A helical surface that mixes acidic, basic and hydrophobic side chains poses an awkward problem for an antibody. Covering a nonpolar patch also strips water from the charges beside it, so shape and electrostatics have to be satisfied together. Here the surface belongs to a Spy/CpxP family protein refolding chaperone from a Xanthomonadales bacterium, and the binder is an antibody Fv.

The target sequence is: MKIFKTIVLLTCFIALTTTTAFANKTMIGNAMGIMQQIADLADEFNLTDQQRSDIRGVVFSYAPVLAYKANEMLNNRQLLIENNLGEDQVDETFLQEIADRQGELLSQIIVAKEHMKKEIRNVLTSDQKDFVDELFMVLIQFRLAQGS

The starting Fv is: VH: EVKLHQSGAELVNPGASVKISCKAPGYNIKIYKIEWVKQRPGHGLEWIGEIDAYNGTINYNEKFKDKATFTADTSSNTAYMQLSSLTSDDSAVYYCAKDSSDYWGQGTTVTVSS VL: DIELTQSPSSMYASLGERVTITCKASQDILFELNWFQQKPGKSPKTLIYHASTLADGVPSRFSGSGSGQDYSLIISSLEFEDMGIYYCLQNVEYPFTFGGGTKLELK

Predicted starting complex, target first:
């Protein structure tokens, strides 16, 4: 029972921190929604009040940077749609330019999210780090077993 | 080859205005923002601001808000910066650059005479 | 505004020497730091973006590192063509700001 609840919470945490969920929609992932899911996970991991405060600070510092980059990706999707209005043929040069910019922004979002995850990890004790690592390994093994 | 091409040097009287052009033949200015930078002799680099030619968003450094005006013409793929009420402190080299500063224009020297 | 303090403001170095130029921000800039090189009479040239990513066509002797408020540009083995002025720029928060520059001269 506790393992399944932990796996569900960890899966939600992974989904909230994945690049795809952050990049593909609006200014993604309401920062408040992320904060609530971190709070739920914090009870499971016995985070101290100081650790919870430090993690919230890390998330708040990264949120504007990630929101800016996500908004730029949305503008480019809109520009691509606008470019195709009333057209039966693809402008291959313009398509490639937008695709290249989208790739750059996604790369920057991935890197920024990995830096944020490292800063959050650095708030944890060695025992908490080991616990988190073990849970991620279990989750990966679960996903691989289901795909076979 | 040059990805950003700026208009030529300007010699102007105090109180006049000048308009610098920045043509981007190598990329579409609707996709990348154009940055503007000032460099006075013996001084470092100063960020003036940026323009998004697609949605019209402009961010000025407050220091230059009453000095510089950005515009863009997407049909000619050209960004512009107008400097107004020129004084000797405005004598500098002005650069345009692609967002993230990957490519820089060659610079436009503005000299405000006495 | 975020202030960037570069050190040293100028230096002399010998060919083959390892050179380190630092950029200290007044607040956390979250790896949003670029490094530029400017040679006399030329436009700036981007060397490093996002603190550590080498720009296209830049020799591998250049590298960037750092986190938080403290960043460094490193030239592993100085070459003659590396003489010039080096600037850092933060692009995390408007207005974007440059460091004061570091002049690098051959000893």
């Amino acid at each position: 029972m506790k393992i399944f609840k932990t796996i569900v919470l960890l899966t939600c945490f992974i989904a909230l921190t994945t690049t795809t969920a952050f990049a593909n929609k609006t200014m993604i992932g309401n920062a408040m929604g992320i904060m609530q899911q971190i709070a739920d996970l914090a009870d499971e991991f016995n985070l101290t009040d100081q650790q919870r405060s430090d993690i919230r600070g890390v998330v708040f510092s990264y949120a504007p940077v990630l929101a800016y980059k996500a908004n730029e990706m949305l503008n480019n999707r809109q520009l691509l749609i606008e470019n195709n209005l009333g057209e039966d043929q693809v402008d291959e040069t313009f398509l490639q330019e937008i695709a290249d910019r989208q790739g750059e922004l996604l790369s920057q979002i991935i890197v920024a999210k990995e830096h944020m995850k490292k800063e959050i990890r650095n708030v944890l004790t060695s025992d908490q780090k080991d616990f988190v690592d073990e849970l991620f390994m279990v989750l990966i093994q679960f996903r691989l077993a289901q795909g076979s | 080859e040059v990805k950003l091409h700026q208009s030529g040097a300007e010699l102007v009287n105090p109180g006049a205005s000048v308009k610098i052009s920045c043509k981007a033949p190598g990329y579409n200015i609707k996709i990348y923002k154009i940055e503007w930078v000032k460099q006075r002799p013996g001084h470092g680099l100063e960020w003036i601001g940026e323009i998004d030619a697609y949605n019209g968003t402009i961010n000025y450094n407050e220091k230059f808000k009453d000095k510089a005006t950005f515009t863009a013409d997407t049909s000619s793929n050209t960004a512009y910066m107008q400097l107004s009420s020129l004084t000797s402190d405005d004598s500098a080299v002005y650069y345009c650059a692609k967002d993230s500063s990957d490519y820089w224009g060659q610079g436009t020297t503005v000299t405000v005479s006495s | 505004d975020i202030e960037l303090t570069q050190s040293p403001s100028s230096m002399y170095a010998s060919l083959g020497e390892r050179v380190t130029i630092t950029c200290k921000a007044s607040q956390d800039i979250l790896f949003e730091l670029n490094w530029f090189q400017q040679k006399p009479g030329k436009s700036p040239k981007t060397l490093i973006y996002h603190a550590s990513t080498l720009a296209d066509g830049v020799p591998s002797r250049f590298s960037g590192s750092g986190s938080g408020q403290d960043y460094s540009l490193i030239i592993s083995s100085l070459e003659f063509e590396d003489m010039g002025i080096y600037y850092c720029l933060q692009n995390v928060e408007y207005p974007f700001t440059f460091g004061g520059g570091t002049k690098l001269e051959l000893k």

Residues are numbered sequentially along each chain, not by an antibody convention, and those without a heavy-chain or light-chain label belong to the target. All structures and outcomes here are computed by a model, and none has been tested in the laboratory. Each mutant is built on and compared with the baseline, the best design up to that point.

Heavy-chain S100N with light-chain F31E is less likely to bind, by the model. In the starting design, heavy-chain S100 grazes R101 and light-chain F31 rests against H115. The mutant cannot be placed reliably, so its contacts are unknown. Trading an aromatic ring for a carboxylate near the acidic E119 is a plausible cost, though the two replacements cannot be separated.

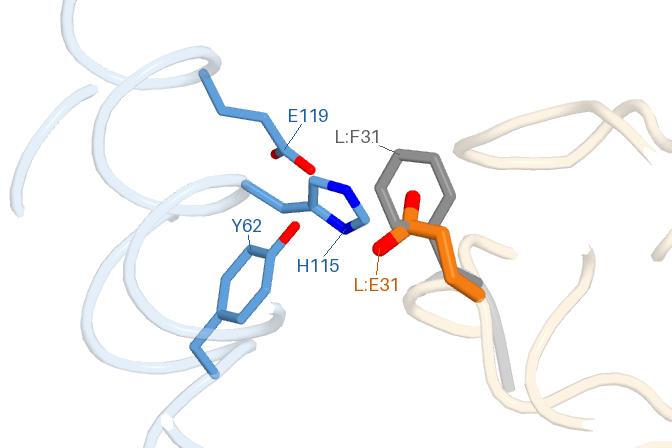
Light-chain F31E near Y62, H115 and E119, with the old side chain in gray, the new one in orange and target residues in blue. Here and below, any dashes link polar atoms that lie close in one sampled model; the text follows the consensus of the predictions, so the two can differ.

Heavy-chain I31E with light-chain F31L makes predicted binding far less likely. Heavy-chain I31, in CDR-H1, nestles among F94, E97, I98 and R101. No dependable pose emerges for the mutant, but a glutamate here would bring charge against hydrophobic side chains and close to E97, which may explain the loss.

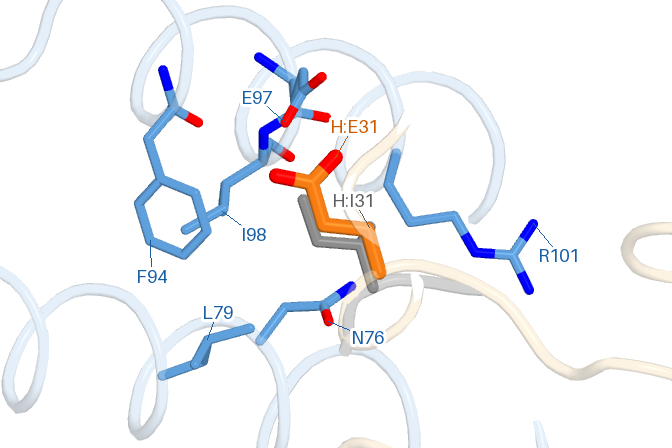
Heavy-chain I31E, laid onto the earlier design's pose, with F94, E97, I98 and R101.

Heavy-chain K30R leaves the modelled chance of binding about the same. The lysine lies against L79, and the arginine reaches F94 as well. Both are long and positively charged, and the added contact brings no evident benefit. The baseline stays.

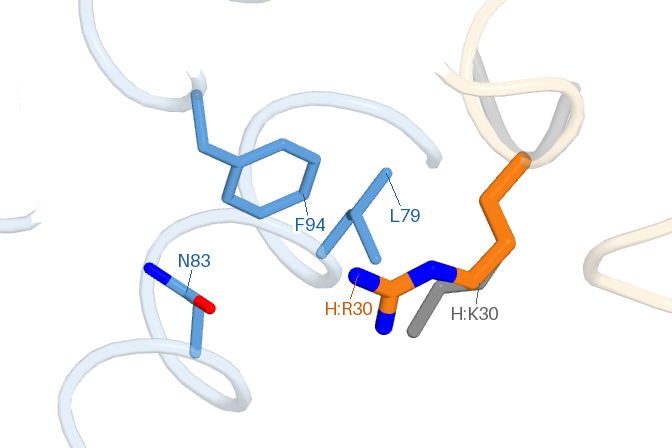
Heavy-chain K30R beside L79, N83 and F94.

With light-chain F31L/V92L, the model finds the Fv more likely to bind. Where the phenylalanine meets only H115, light-chain L31 also reaches V111, and light-chain H50 gains contact with V111 too. Light-chain position 92 just brushes V65 before and after, while heavy-chain Y32 loses its hydrogen bond to E104. The contacts suggest that leucine fits this patch better than a flat ring, although neither replacement is tested alone. Both enter the baseline.

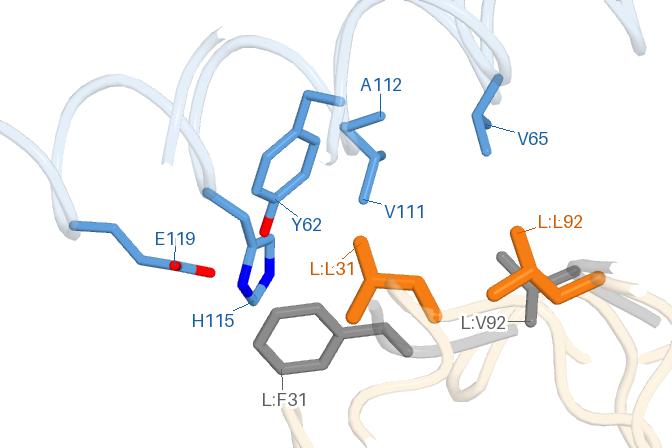
Light-chain F31L/V92L with Y62, V65, V111, A112 and H115.

Light-chain L30I is again more likely to bind, by the model. The leucine in CDR-L1 touches S61 and Y62, and the isoleucine keeps both while adding V65. Its neighbors also gain contacts, light-chain L31 with A112 and light-chain E32 with V65. Since the two side chains are isomers, the gain presumably comes from shape, with a branch nearer the backbone seating the loop more snugly. This mutant becomes the baseline.

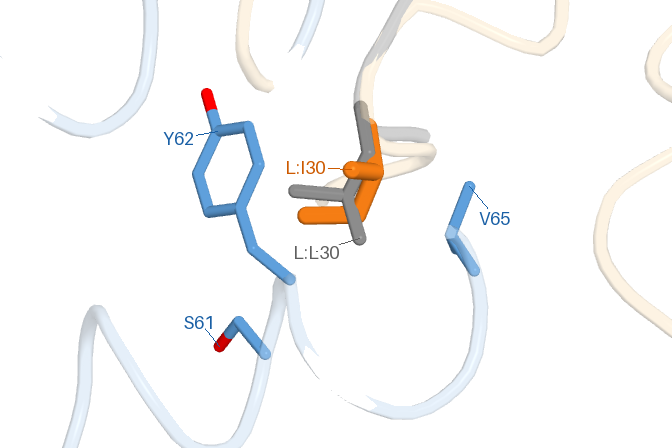
Light-chain L30I against S61, Y62 and V65.

Heavy-chain Y32R with light-chain E32S is predicted to be much less likely to bind. The tyrosine lies along R101, whereas the arginine forms a salt bridge with E104 but sets its own positive charge beside R101. The serine gives up both the salt bridge to K69 and the contact with V65. One new ion pair apparently cannot pay for a lost one and an added repulsion.

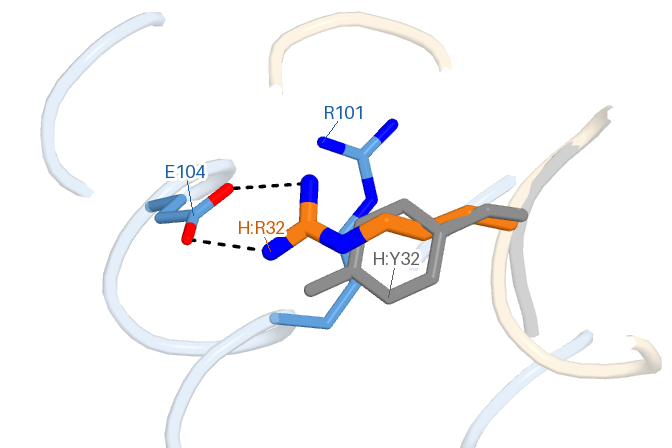
Heavy-chain Y32R with R101 and E104.

For heavy-chain N28T with light-chain L31F, the modelled likelihood of binding falls sharply. Heavy-chain N28 touches F94 and makes a backbone hydrogen bond to E97; the threonine only skims E97, although heavy-chain Y27 picks up such a bond. The restored phenylalanine keeps H115 but loses V111 and A112, and light-chain I30 and E32 both leave V65. The ring may unseat CDR-L1, though the threonine could share the blame.

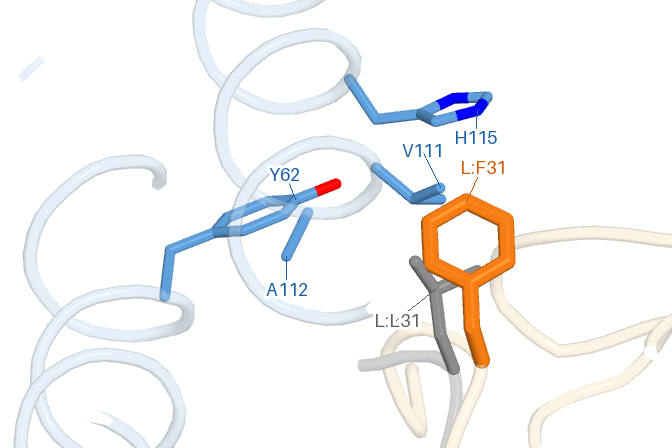
Light-chain L31F with Y62, V111, A112 and H115.

Light-chain E32A/Y49I is also far less likely to bind in the prediction. Alanine has neither the charge to pair with K69 nor the glutamate's reach to V65. Light-chain Y49, a framework residue, has only glancing contact with E104 and Q108, and isoleucine makes no lasting contact. The salt bridge looks the greater loss, and this is the second large decline to accompany its removal.

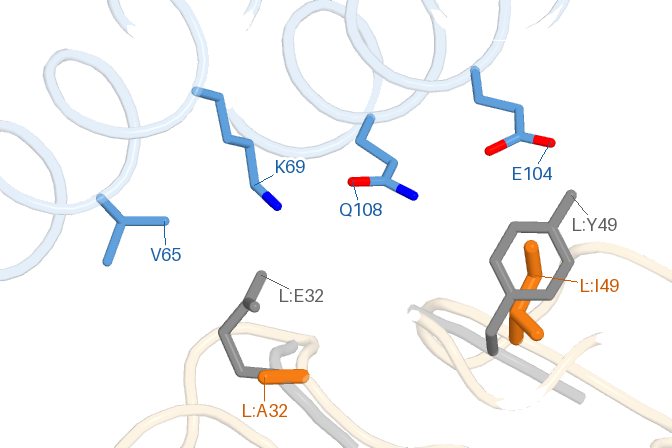
Light-chain E32A/Y49I with V65, K69, E104 and Q108.

The model rates heavy-chain I31E/D99Q as much less likely to bind. The mutant has no trustworthy pose, but chemically it alters both partners on this side of R101: the isoleucine that also covers F94 and I98 becomes charged, and the CDR-H3 aspartate that forms a salt bridge becomes neutral. I31E has now fared badly with two different companions, which points to a need for hydrophobic bulk there.

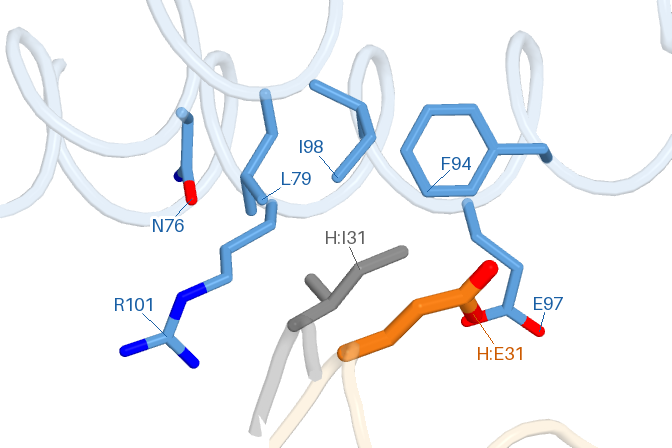
Heavy-chain I31E among F94, E97, I98 and R101.

Heavy-chain Y32Q with light-chain H50L lowers the predicted likelihood of binding. The glutamine still touches R101, and the leucine still touches Q108 and V111, so the direct contacts explain little. Elsewhere, heavy-chain Y54 gains N75, but light-chain L31 loses V111 and A112, and heavy-chain D99 comes close to the like-charged E72. A small shift of the whole interface may be responsible.

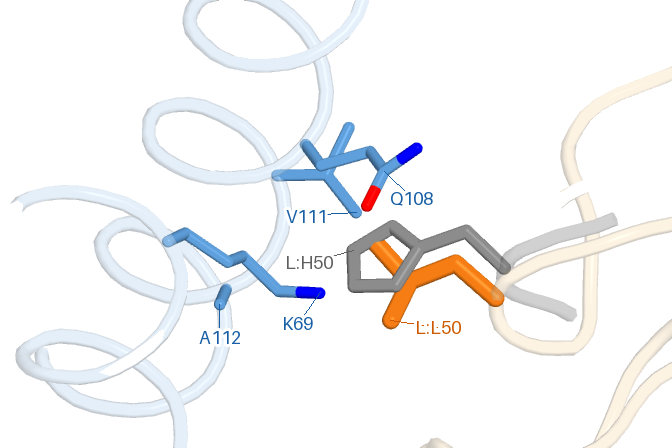
Light-chain H50L near K69, Q108, V111 and A112.

Heavy-chain K30R, made on the present baseline, is about as likely to bind as its parent, by the model. Lysine and arginine each touch L79 and nothing more. The position seems indifferent between them, and the lysine is kept.

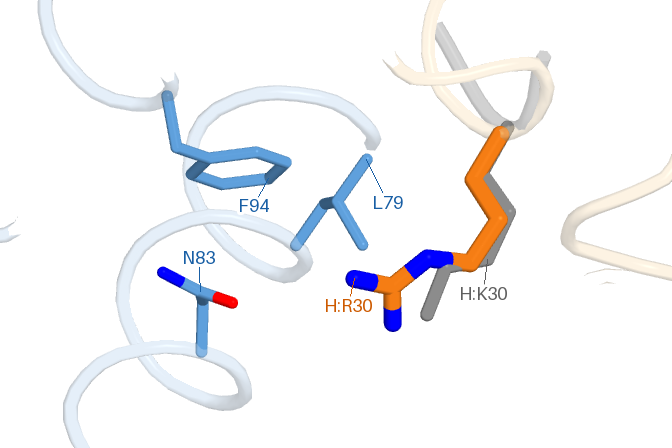
Heavy-chain K30R with L79, N83 and F94.

Heavy-chain Y32F with light-chain E32F leaves the Fv far less likely to bind, according to the model. The first replacement removes only a hydroxyl from the ring beside R101. The second puts a bulky, uncharged ring where glutamate pairs with K69. That is the more drastic chemical change, but with no reliable pose the cause remains uncertain.

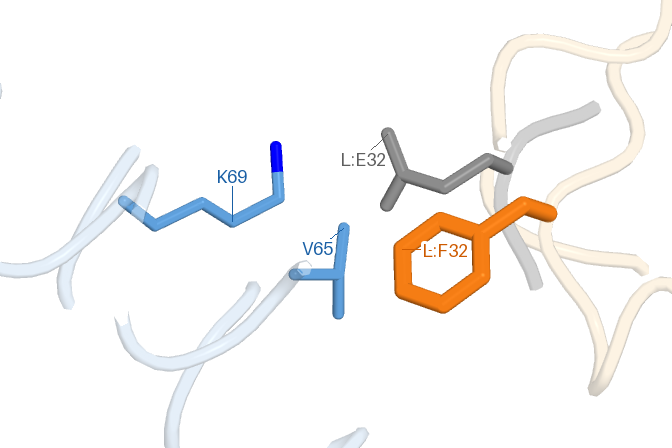
Light-chain E32F beside V65 and K69.

Heavy-chain Y54R/D99E raises the predicted likelihood of binding. The CDR-H2 tyrosine hydrogen-bonds to Q78 and E82 and lies against L79 and E82. Arginine keeps L79, adds N75 and exchanges those hydrogen bonds for a salt bridge with E72. Heavy-chain E99 preserves the salt bridge to R101 with a longer side chain, and heavy-chain Y32 recovers its hydrogen bond to E104, while light-chain E32 slips off V65. Pairing with E72 is an attractive explanation, but the longer acid may contribute. Both replacements are carried into the baseline.

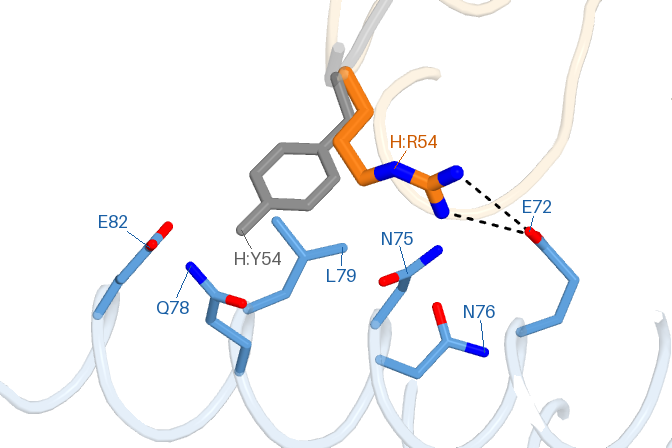
Heavy-chain Y54R with E72, N75, Q78, L79 and E82.

Binding becomes much less likely, by the model, with heavy-chain Y32W and light-chain L31I. The mutant cannot be docked with any certainty. Tryptophan is larger than tyrosine and lacks the hydroxyl suited to E104, while isoleucine may not follow leucine's path across V111, A112 and H115. Either could be at fault.

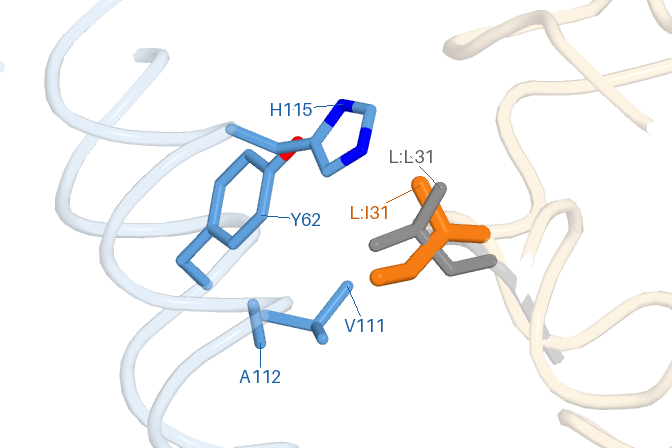
Light-chain L31I with Y62, V111, A112 and H115.

Heavy-chain Y32Q with light-chain L92N is less likely to bind in the model's estimate. Glutamine stays against R101 but loses the tyrosine's contact and hydrogen bond with E104. Heavy-chain E99 gains a hydrogen bond to Y68 yet approaches the acidic E72, and light-chain E32 regains V65. The asparagine, like the leucine, hardly reaches V65. Both Y32Q mutants bring the acid at heavy-chain position 99 near E72, which hints that the tyrosine helps hold the interface in register.

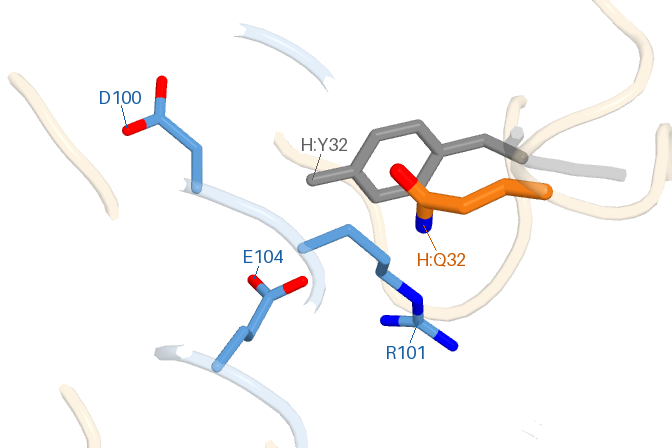
Heavy-chain Y32Q near D100, R101 and E104.

Light-chain I30V/L31F makes the modelled Fv far less likely to bind. Valine, one carbon shorter, keeps Y62 and V65 but loses S61. Phenylalanine touches Y62 and H115, once more abandoning V111 and A112. The recurring loss suggests that a ring fits this patch poorly, and the smaller valine may add to the cost.

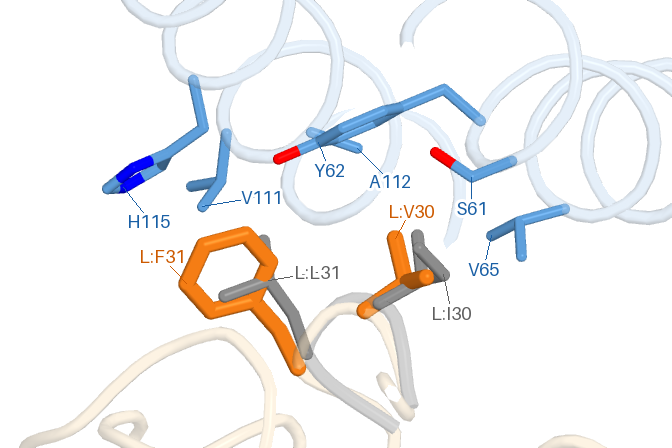
Light-chain I30V/L31F with S61, Y62, V65, V111, A112 and H115.

The best design overall carries heavy-chain Y54R/D99E and light-chain L30I/F31L/V92L. By the model it is far more likely to bind than the starting Fv, and its interface is predicted with confidence.

Its sequence is: VH: EVKLHQSGAELVNPGASVKISCKAPGYNIKIYKIEWVKQRPGHGLEWIGEIDARNGTINYNEKFKDKATFTADTSSNTAYMQLSSLTSDDSAVYYCAKESSDYWGQGTTVTVSS VL: DIELTQSPSSMYASLGERVTITCKASQDIILELNWFQQKPGKSPKTLIYHASTLADGVPSRFSGSGSGQDYSLIISSLEFEDMGIYYCLQNLEYPFTFGGGTKLELK

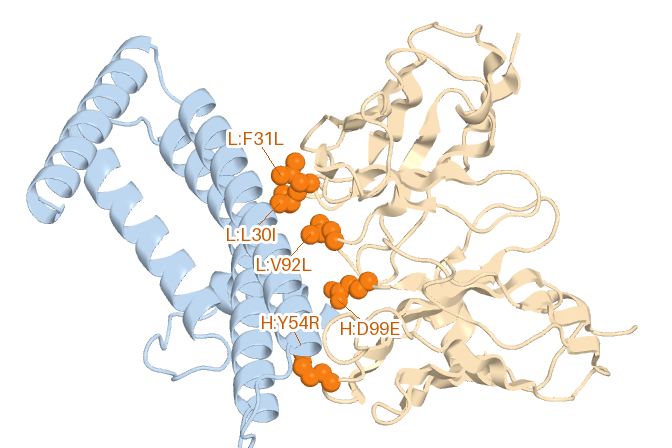
The final complex, with the target in pale blue, the binder in pale orange and the side chains that differ from the start as orange spheres.

The predictions favor a binder that covers this target's hydrophobic patches with well-fitted aliphatic side chains: heavy-chain I31 on F94 and I98, light-chain I30 on Y62 and V65, and light-chain L31 on V111, A112 and H115. Between these patches they favor opposite charges, with light-chain E32 facing K69, an acid at heavy-chain position 99 facing R101, and heavy-chain R54 facing E72. Heavy-chain Y32 supplies a ring for R101 and a hydroxyl for E104, and every mutant that replaces it fares worse. Heavy-chain position 30 accepts lysine or arginine, and light-chain position 92 makes only marginal contact.

The predictions argue against a charge at heavy-chain position 31, a ring at light-chain position 31, a positive charge beside R101 and the loss of the acid that pairs with K69. Most of these preferences are inferred from paired replacements, and only light-chain L30I shows a predicted gain on its own.